The starting design is a nanobody that finds no dependable position against its target, a DUF2141 domain-containing protein from Cyclobacteriaceae. All structures here are modeled, so every effect on binding is a prediction rather than a measurement.

Target: MFQLIFLLISLFSFQSNQASLELRIENAKNDQGLVRVLVFNQADGFPDKAGKAVRMANLSIKNKIAVITFDDLPPGNYAIAVFHDSSKSGKIRTNLVGFPLDRYGFSNNATGIMGPPSFEKAAFPITTGKNSITISMR

Starting nanobody: EVQLVESGGGLVQPGGSLRLSCAASDYISSISAMGWYRQAPGKGREFVAAILWGGSIKYADSVKGRFTISRDNSKNTVYLQMNSLRAEDTAVYYCAALDRYNPFKRYWGQGTQVTVSS

Modelled complex:
């Protein structure tokens, strides 16, 4: 009896302490292919180790925009990496000299000097309740 | 998978010089940039220098005028000439390469220790 009541209270508290994140991704090149999304809550693996991401998604594009809501996020710091996989290869295209042909972005519109930004530059807080951010790909 | 092999680290006195090298196993088909990062004990990895595949060169402000990055295209190798070394340059130096097709993916070498001490 007492253990069942404790379990129910724990489930309710867990749900009431969660966050949601509405992610809007803008400036896709066109509506072809997918926007691929990785969400991290730690520096380890950011931005490219899918096994270290806490959420992932592959999004359809409409009017050069992709949108998703992630539910049931523990409050904390998060960083997000996205790219427009126009060929559905799983890889961003580059020209012969290595400049990206496909668009990509990170939370806070963060940039790096050679390669991706650090987790710390891309990190933003998620608090209990509803959160939203926009990433404008480049 | 690209493999990066560093060499040239060591112990040197302040004001001394070292030359690091990094050889890449699969350069042309997989890499769009190569360069160097360093990590001092208890600190995060920080950028040092890079050559982008188009030939553009970048340096951290802390090493400009003292360090020179160069590339030997025939050997898939980049070099870091480190002159006028200071105690603050003491770190593990990591070769890094940027994946040609995935700008999120960076390859790392195992690192080479540089110690600047009297």

Numbering runs sequentially along each chain, not by an antibody scheme. Edited positions always belong to the binder.

## Position 35, tyrosine

What does G to Y at position 35, in CDR1, do?

Predicted affinity falls. The edit puts a large ring where there was no side chain, but neither version docks reliably, so contacts cannot explain the loss.

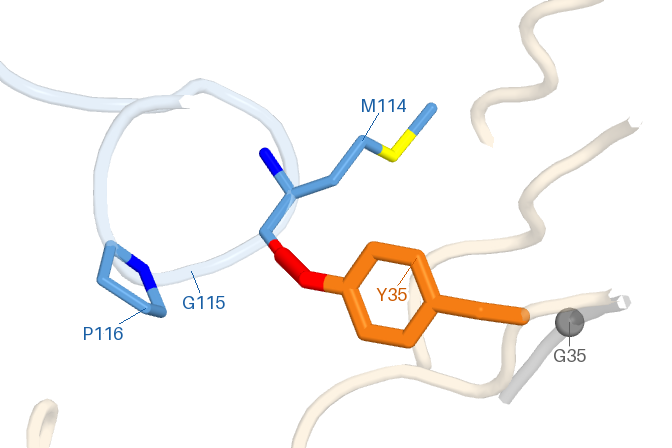
G to Y at position 35 beside target M114, G115 and P116, with the old residue gray, the new orange and the target blue. Throughout, dashed lines are the polar contacts of just the one model drawn; a bond that most other predictions lack is treated as absent in the text.

## Position 100, isoleucine

How does R to I at position 100, in CDR3, fare?

It lowers predicted affinity. A long, charged side chain becomes a branched hydrocarbon, and the binder's placement stays uncertain.

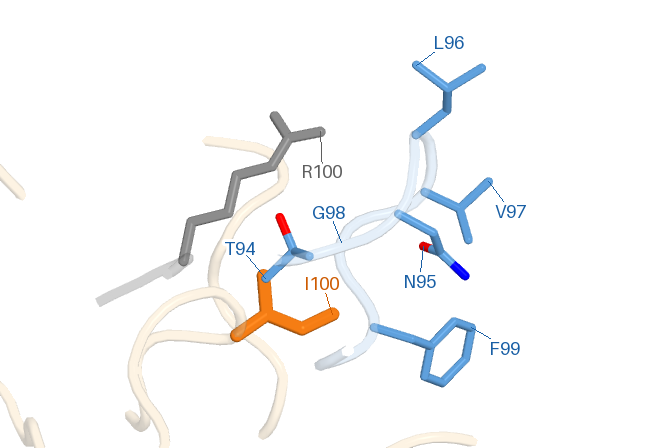
R to I at position 100, with target T94 through F99.

## Position 35, proline

What follows from G to P at position 35?

Predicted affinity falls. Proline restricts a backbone that glycine leaves flexible, though no trustworthy complex shows whether that matters here.

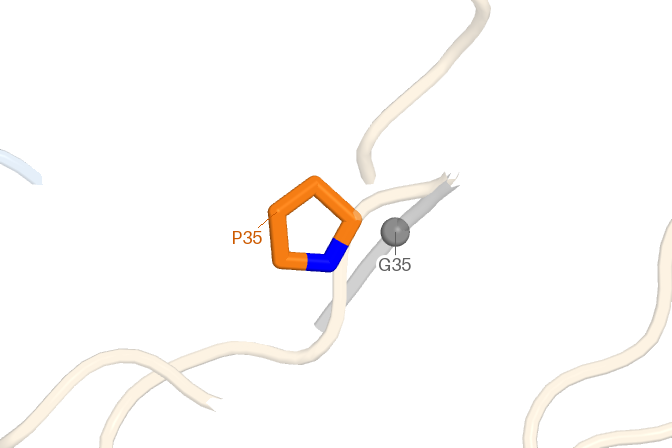
G to P at position 35, with no target residue close enough to draw.

## Four CDR3 edits

What if a candidate combines L to Y at position 98, Y to R at 101, N to E at 102 and P to R at 103?

Together they lower predicted affinity. The loop gains three charged residues without finding a clear site, and no single edit can be blamed.

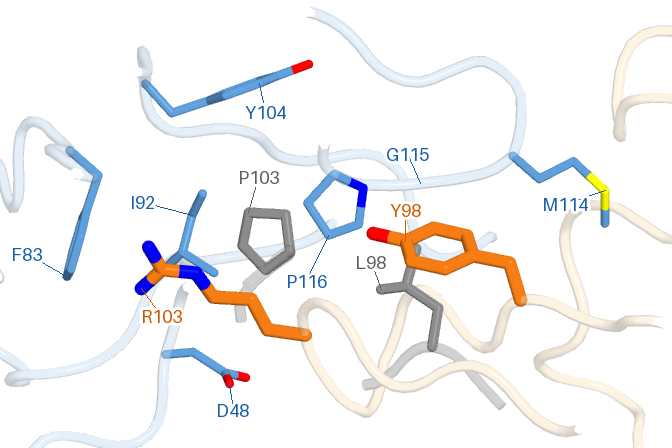
P to R at position 103 and L to Y at 98, near target D48, I92 and M114.

## Edits in CDR2 and CDR3

How about G to K at position 54, L to V at 98, Y to F at 101 and P to H at 103?

Predicted affinity holds about level. Position 101 stays aromatic, docking remains unresolved, and the starting design is still the current lead.

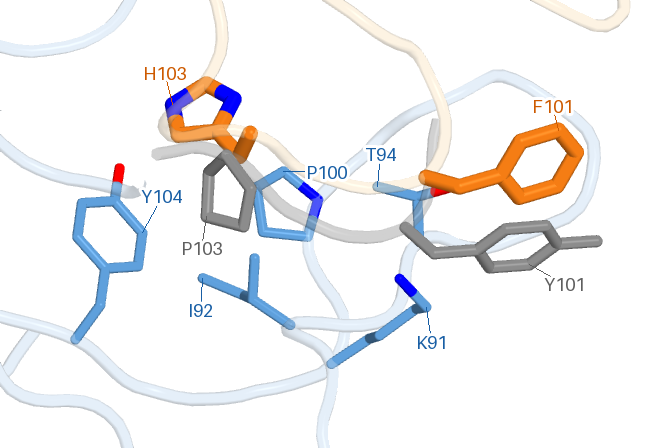
P to H at position 103 and Y to F at 101, near target I92, T94 and P100.

## Position 103, asparagine

What does P to N at position 103 do alone?

Predicted affinity drops. Proline's ring may help shape CDR3, but there are no reliable contacts to confirm this.

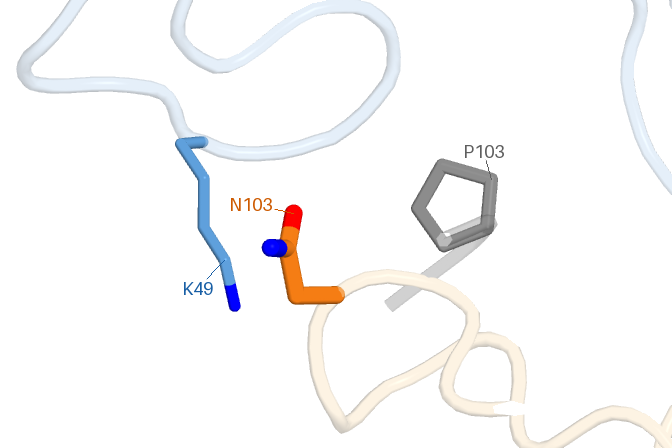
P to N at position 103, with target K49.

## Position 35, aspartate

Where does G to D at position 35 lead?

It brings a fall in predicted affinity, again without a settled complex. Three chemically different replacements have now lost ground, suggesting a need for glycine's smallness or flexibility.

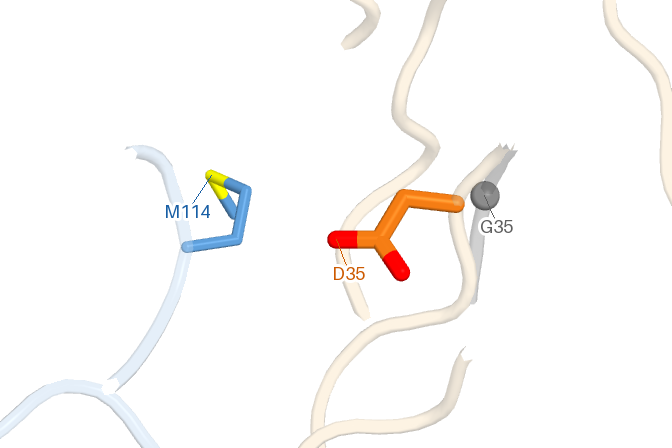
G to D at position 35, with target M114.

## Position 101, glycine

What happens with Y to G at position 101, in CDR3?

Predicted affinity rises sharply, and this candidate becomes the current lead. The nanobody now sits in a defined position, mostly against target loops. G101 itself only grazes target I92 and T94, so the gain probably comes from removing an obstructing ring or letting CDR3 bend. Nearby, binder R100 hydrogen-bonds to the backbone of target L96, and binder P103 rests against target I92, T94 and P100.

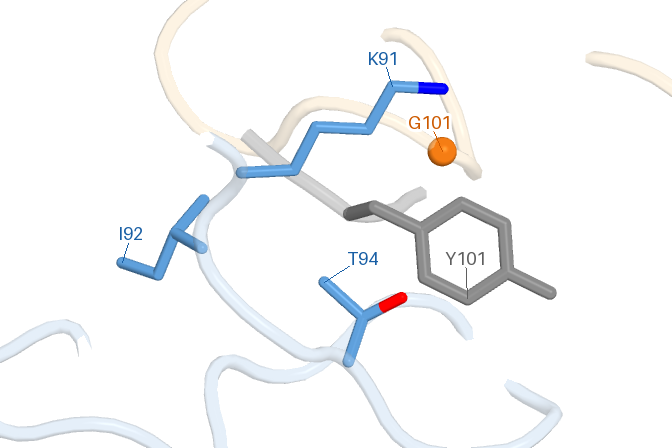
Y to G at position 101, beside target K91, I92 and T94.

## Along CDR3

What comes of L to V at position 98, R to K at 100, P to L at 103 and R to A at 106?

Predicted affinity falls steeply, and the defined placement is lost. In the current lead, L98 lies against target M114 and G115, P103 supplies further packing, and the two arginines hydrogen-bond to the target backbone at L96 and P116. Disturbing all these supports at once plausibly unseats the loop.

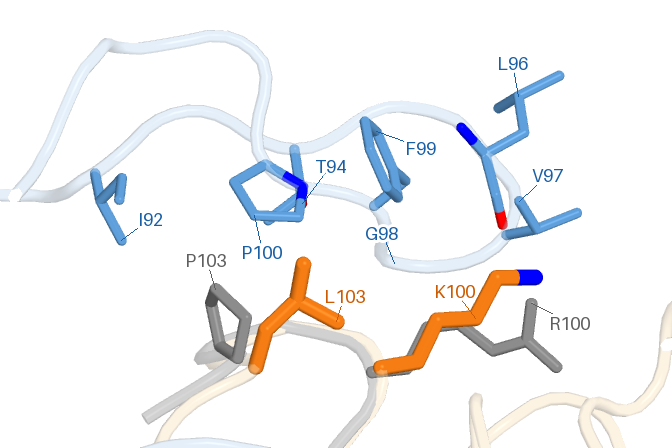
P to L at position 103 and R to K at 100, overlaid on the earlier complex near target I92, T94 and L96.

## Positions 50, 58, 98 and 106

How do A to Y at position 50, K to N at 58, L to S at 98 and R to K at 106 compare?

Predicted affinity is essentially unchanged, so the current lead stays. In CDR2, Y50 reaches target I113 as well as M114, while N58 gives up lysine's contact with I113. In CDR3, the small S98 only skims target M114 and G115, and K106 bonds to the backbone of M114 instead of P116. Hydrogen bonds also form and break elsewhere, so gains and losses may cancel.

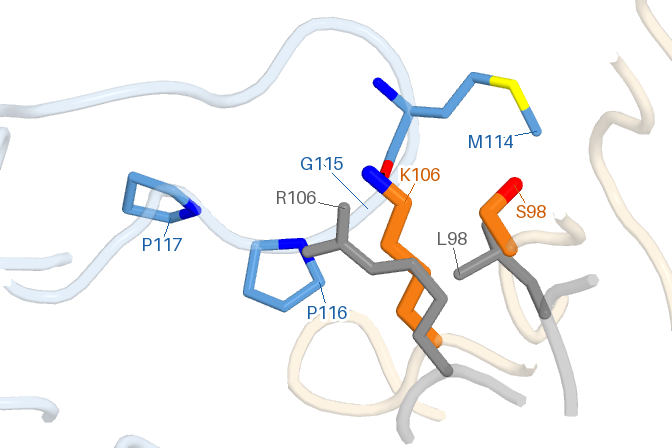
R to K at position 106 and L to S at 98, with target M114 through P117.

## Position 52, phenylalanine

What is the effect of L to F at position 52, in CDR2?

Predicted affinity rises, and the edit joins the current lead. Leucine makes no lasting target contact, whereas phenylalanine reaches target M114. Aromatic rings pair well with methionine's sulfur-containing side chain, which may outweigh the loss of a hydrogen bond between binder N102 and target D48.

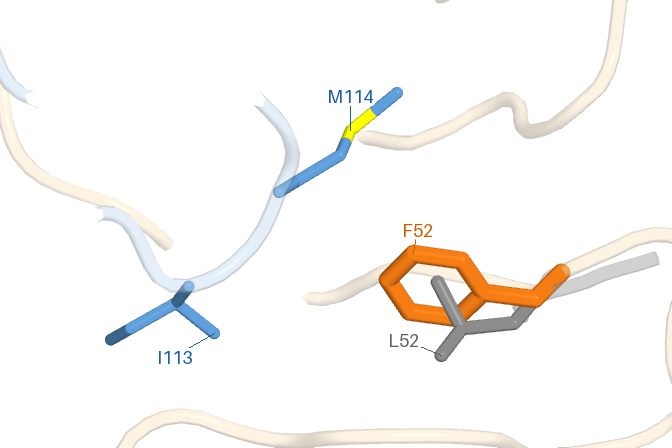
L to F at position 52, beside target I113 and M114.

## Edits in CDR1 and CDR3

What about S to G at position 32, L to R at 98, R to K at 100 and G to L at 101?

A large fall in predicted affinity follows. G32 loses serine's light contact with target V97 and G98, and K100 lacks arginine's bond to the backbone of target L96. R98 still meets target M114 and G115, while L101 adds bulk for only glancing contact. Binder A33 also leaves target M114, and binder F104 trades target I92 for F83. Losing glycine at 101 may distort the loop, but this candidate does not isolate that edit.

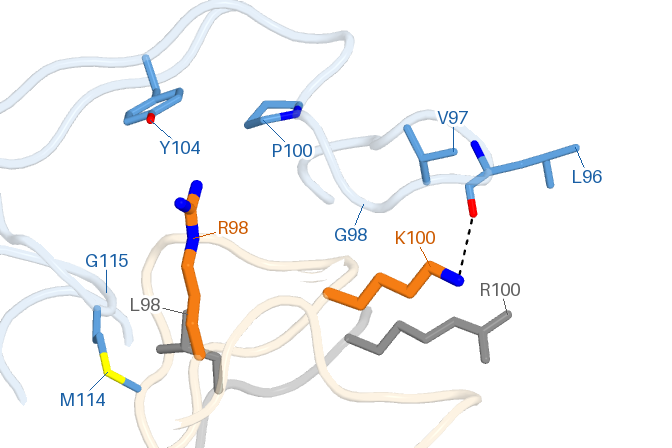
R to K at position 100 and L to R at 98, near target L96, V97 and M114.

## Positions 53, 54, 57 and 106

What results from W to R at position 53, G to T at 54, I to L at 57 and R to H at 106?

Predicted affinity rises, and all four edits pass into the current lead. R53 presses against target V97, which tryptophan only brushes, and T54 adds contact with target V97 and F99. Position 57 stays off the interface. H106 keeps the bond to the target's M114 backbone, loses the one to P116, and lies along G115 and P116, while binder L98 slips off M114. Better coverage of the nonpolar V97 and F99 may explain the gain, though no edit can be credited alone.

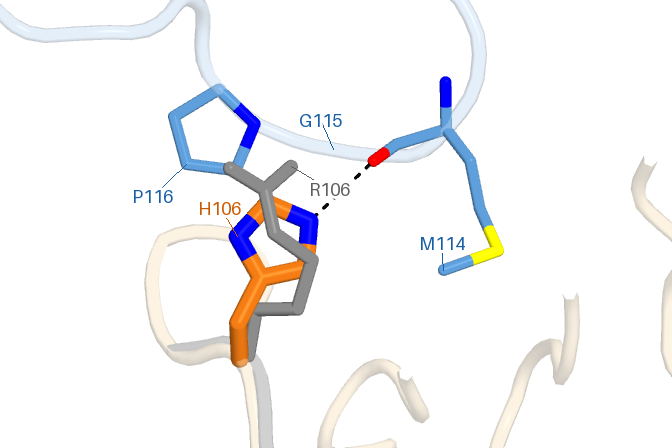
R to H at position 106, with target M114, G115 and P116.

## Position 104, isoleucine

How does the binder respond to F to I at position 104, in CDR3?

Its predicted affinity falls sharply. Phenylalanine sits among target P47, I92, Y104 and F106. Isoleucine still touches these, plus D48 and P116, but a branched chain probably fits this aromatic-lined pocket less well than a flat ring. Binder T54 also loses target F99, and binder H106 loses target G115.

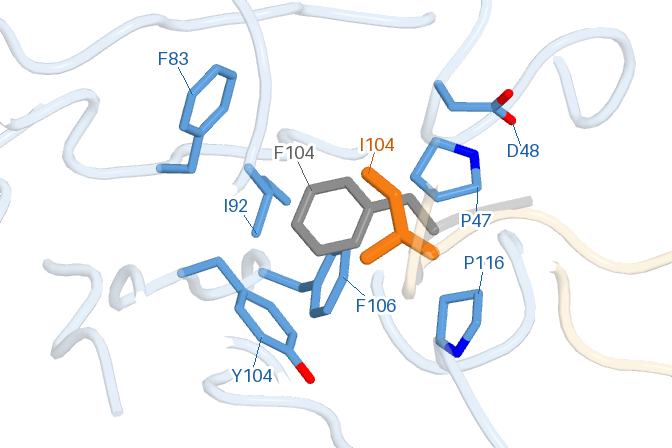
F to I at position 104, among target P47, I92, Y104 and F106.

## Position 35, valine

What does G to V at position 35 do?

Predicted affinity falls a long way, and the binder no longer docks reliably. G35 lies just within reach of target M114, so a side chain here may crowd the methionine or disturb the nanobody's own packing. Either reading fits the earlier tyrosine, proline and aspartate results.

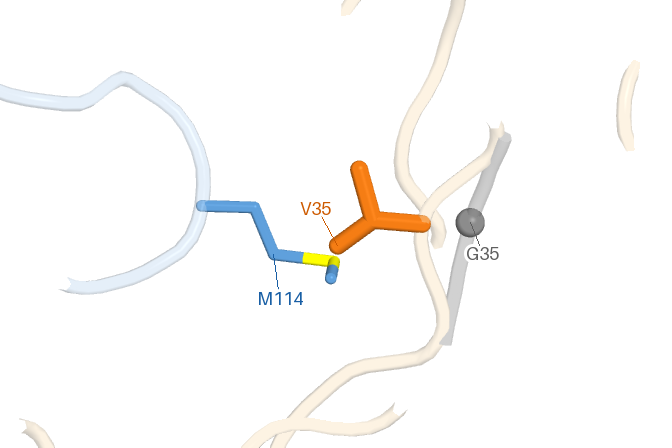
G to V at position 35, overlaid on the earlier complex beside target M114.

## Position 106, tyrosine

What changes with H to Y at position 106?

Predicted affinity hardly moves, and the current lead keeps histidine. Tyrosine lies along target M114 through P116 and bonds to the backbone of G115 and P116 instead of M114. Binder F52, A96 and L98 gain packing, but framework Y37 loses its bond to target M114, apparently an even trade.

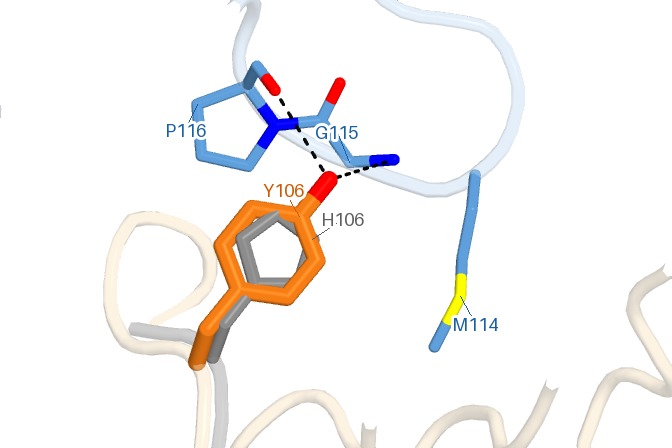
H to Y at position 106, with target M114, G115 and P116.

## Positions 52, 58, 98 and 100

How does a candidate fare with F to S at position 52, K to Y at 58, L to P at 98 and R to L at 100?

Predicted affinity falls heavily, and placement becomes uncertain. The replaced residues contact target M114, I113, G115 and V97 respectively. Serine lacks the ring that meets M114, and leucine's side chain cannot hydrogen-bond to target L96. Both losses may contribute, but their shares are unknown.

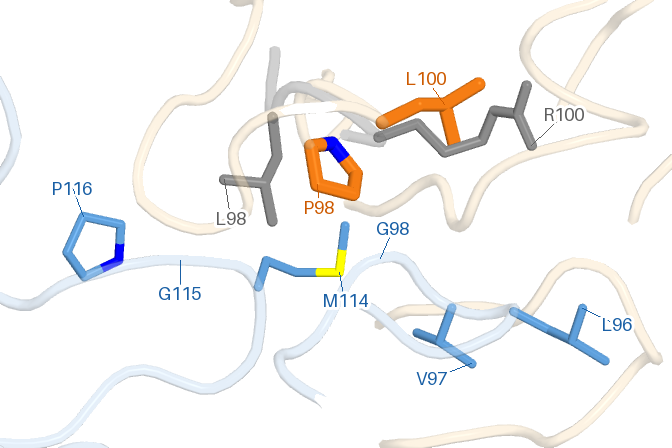
R to L at position 100 and L to P at 98, near target L96, V97 and G115.

## What this target wants

The best design overall carries Y to G at position 101, L to F at 52, W to R at 53, G to T at 54, I to L at 57 and R to H at 106. Its predicted affinity is far above the starting design's, and its interface is confidently modeled.

Final nanobody: EVQLVESGGGLVQPGGSLRLSCAASDYISSISAMGWYRQAPGKGREFVAAIFRTGSLKYADSVKGRFTISRDNSKNTVYLQMNSLRAEDTAVYYCAALDRGNPFKHYWGQGTQVTVSS

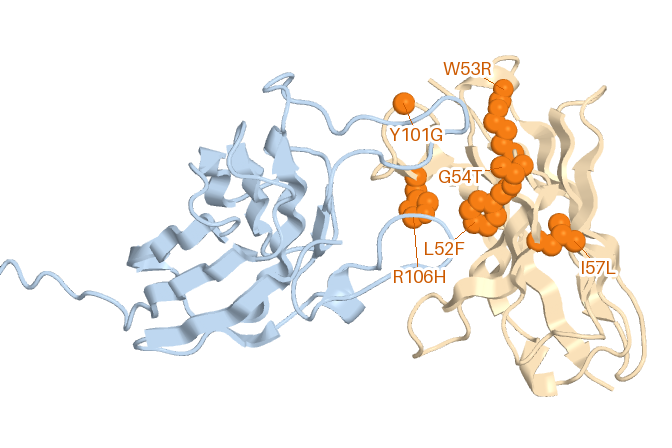
The whole final complex, with the target pale blue, the binder pale orange and side chains that differ from the start as orange spheres.

The predictions favor surrounding target M114 with nonpolar binder residues: small A33 and A50 and an aromatic F52, with Y37 bonding to the methionine's backbone. At binder position 106, histidine and tyrosine serve about equally, each hydrogen-bonding to that same target loop.

In CDR3, they favor glycine at 101, proline at 103 and phenylalanine at 104, whose ring sits against target P47, I92, Y104 and F106. Arginine at binder position 100 bonds to the target backbone, while binder R53 and T54 cover target V97 and F99, although support for that pair comes only from a combined candidate.

They weigh against replacing the binder's G35, restoring bulk at 101, exchanging the ring at 104 for a branched chain, or stripping several of CDR3's packing and hydrogen-bonding side chains at once.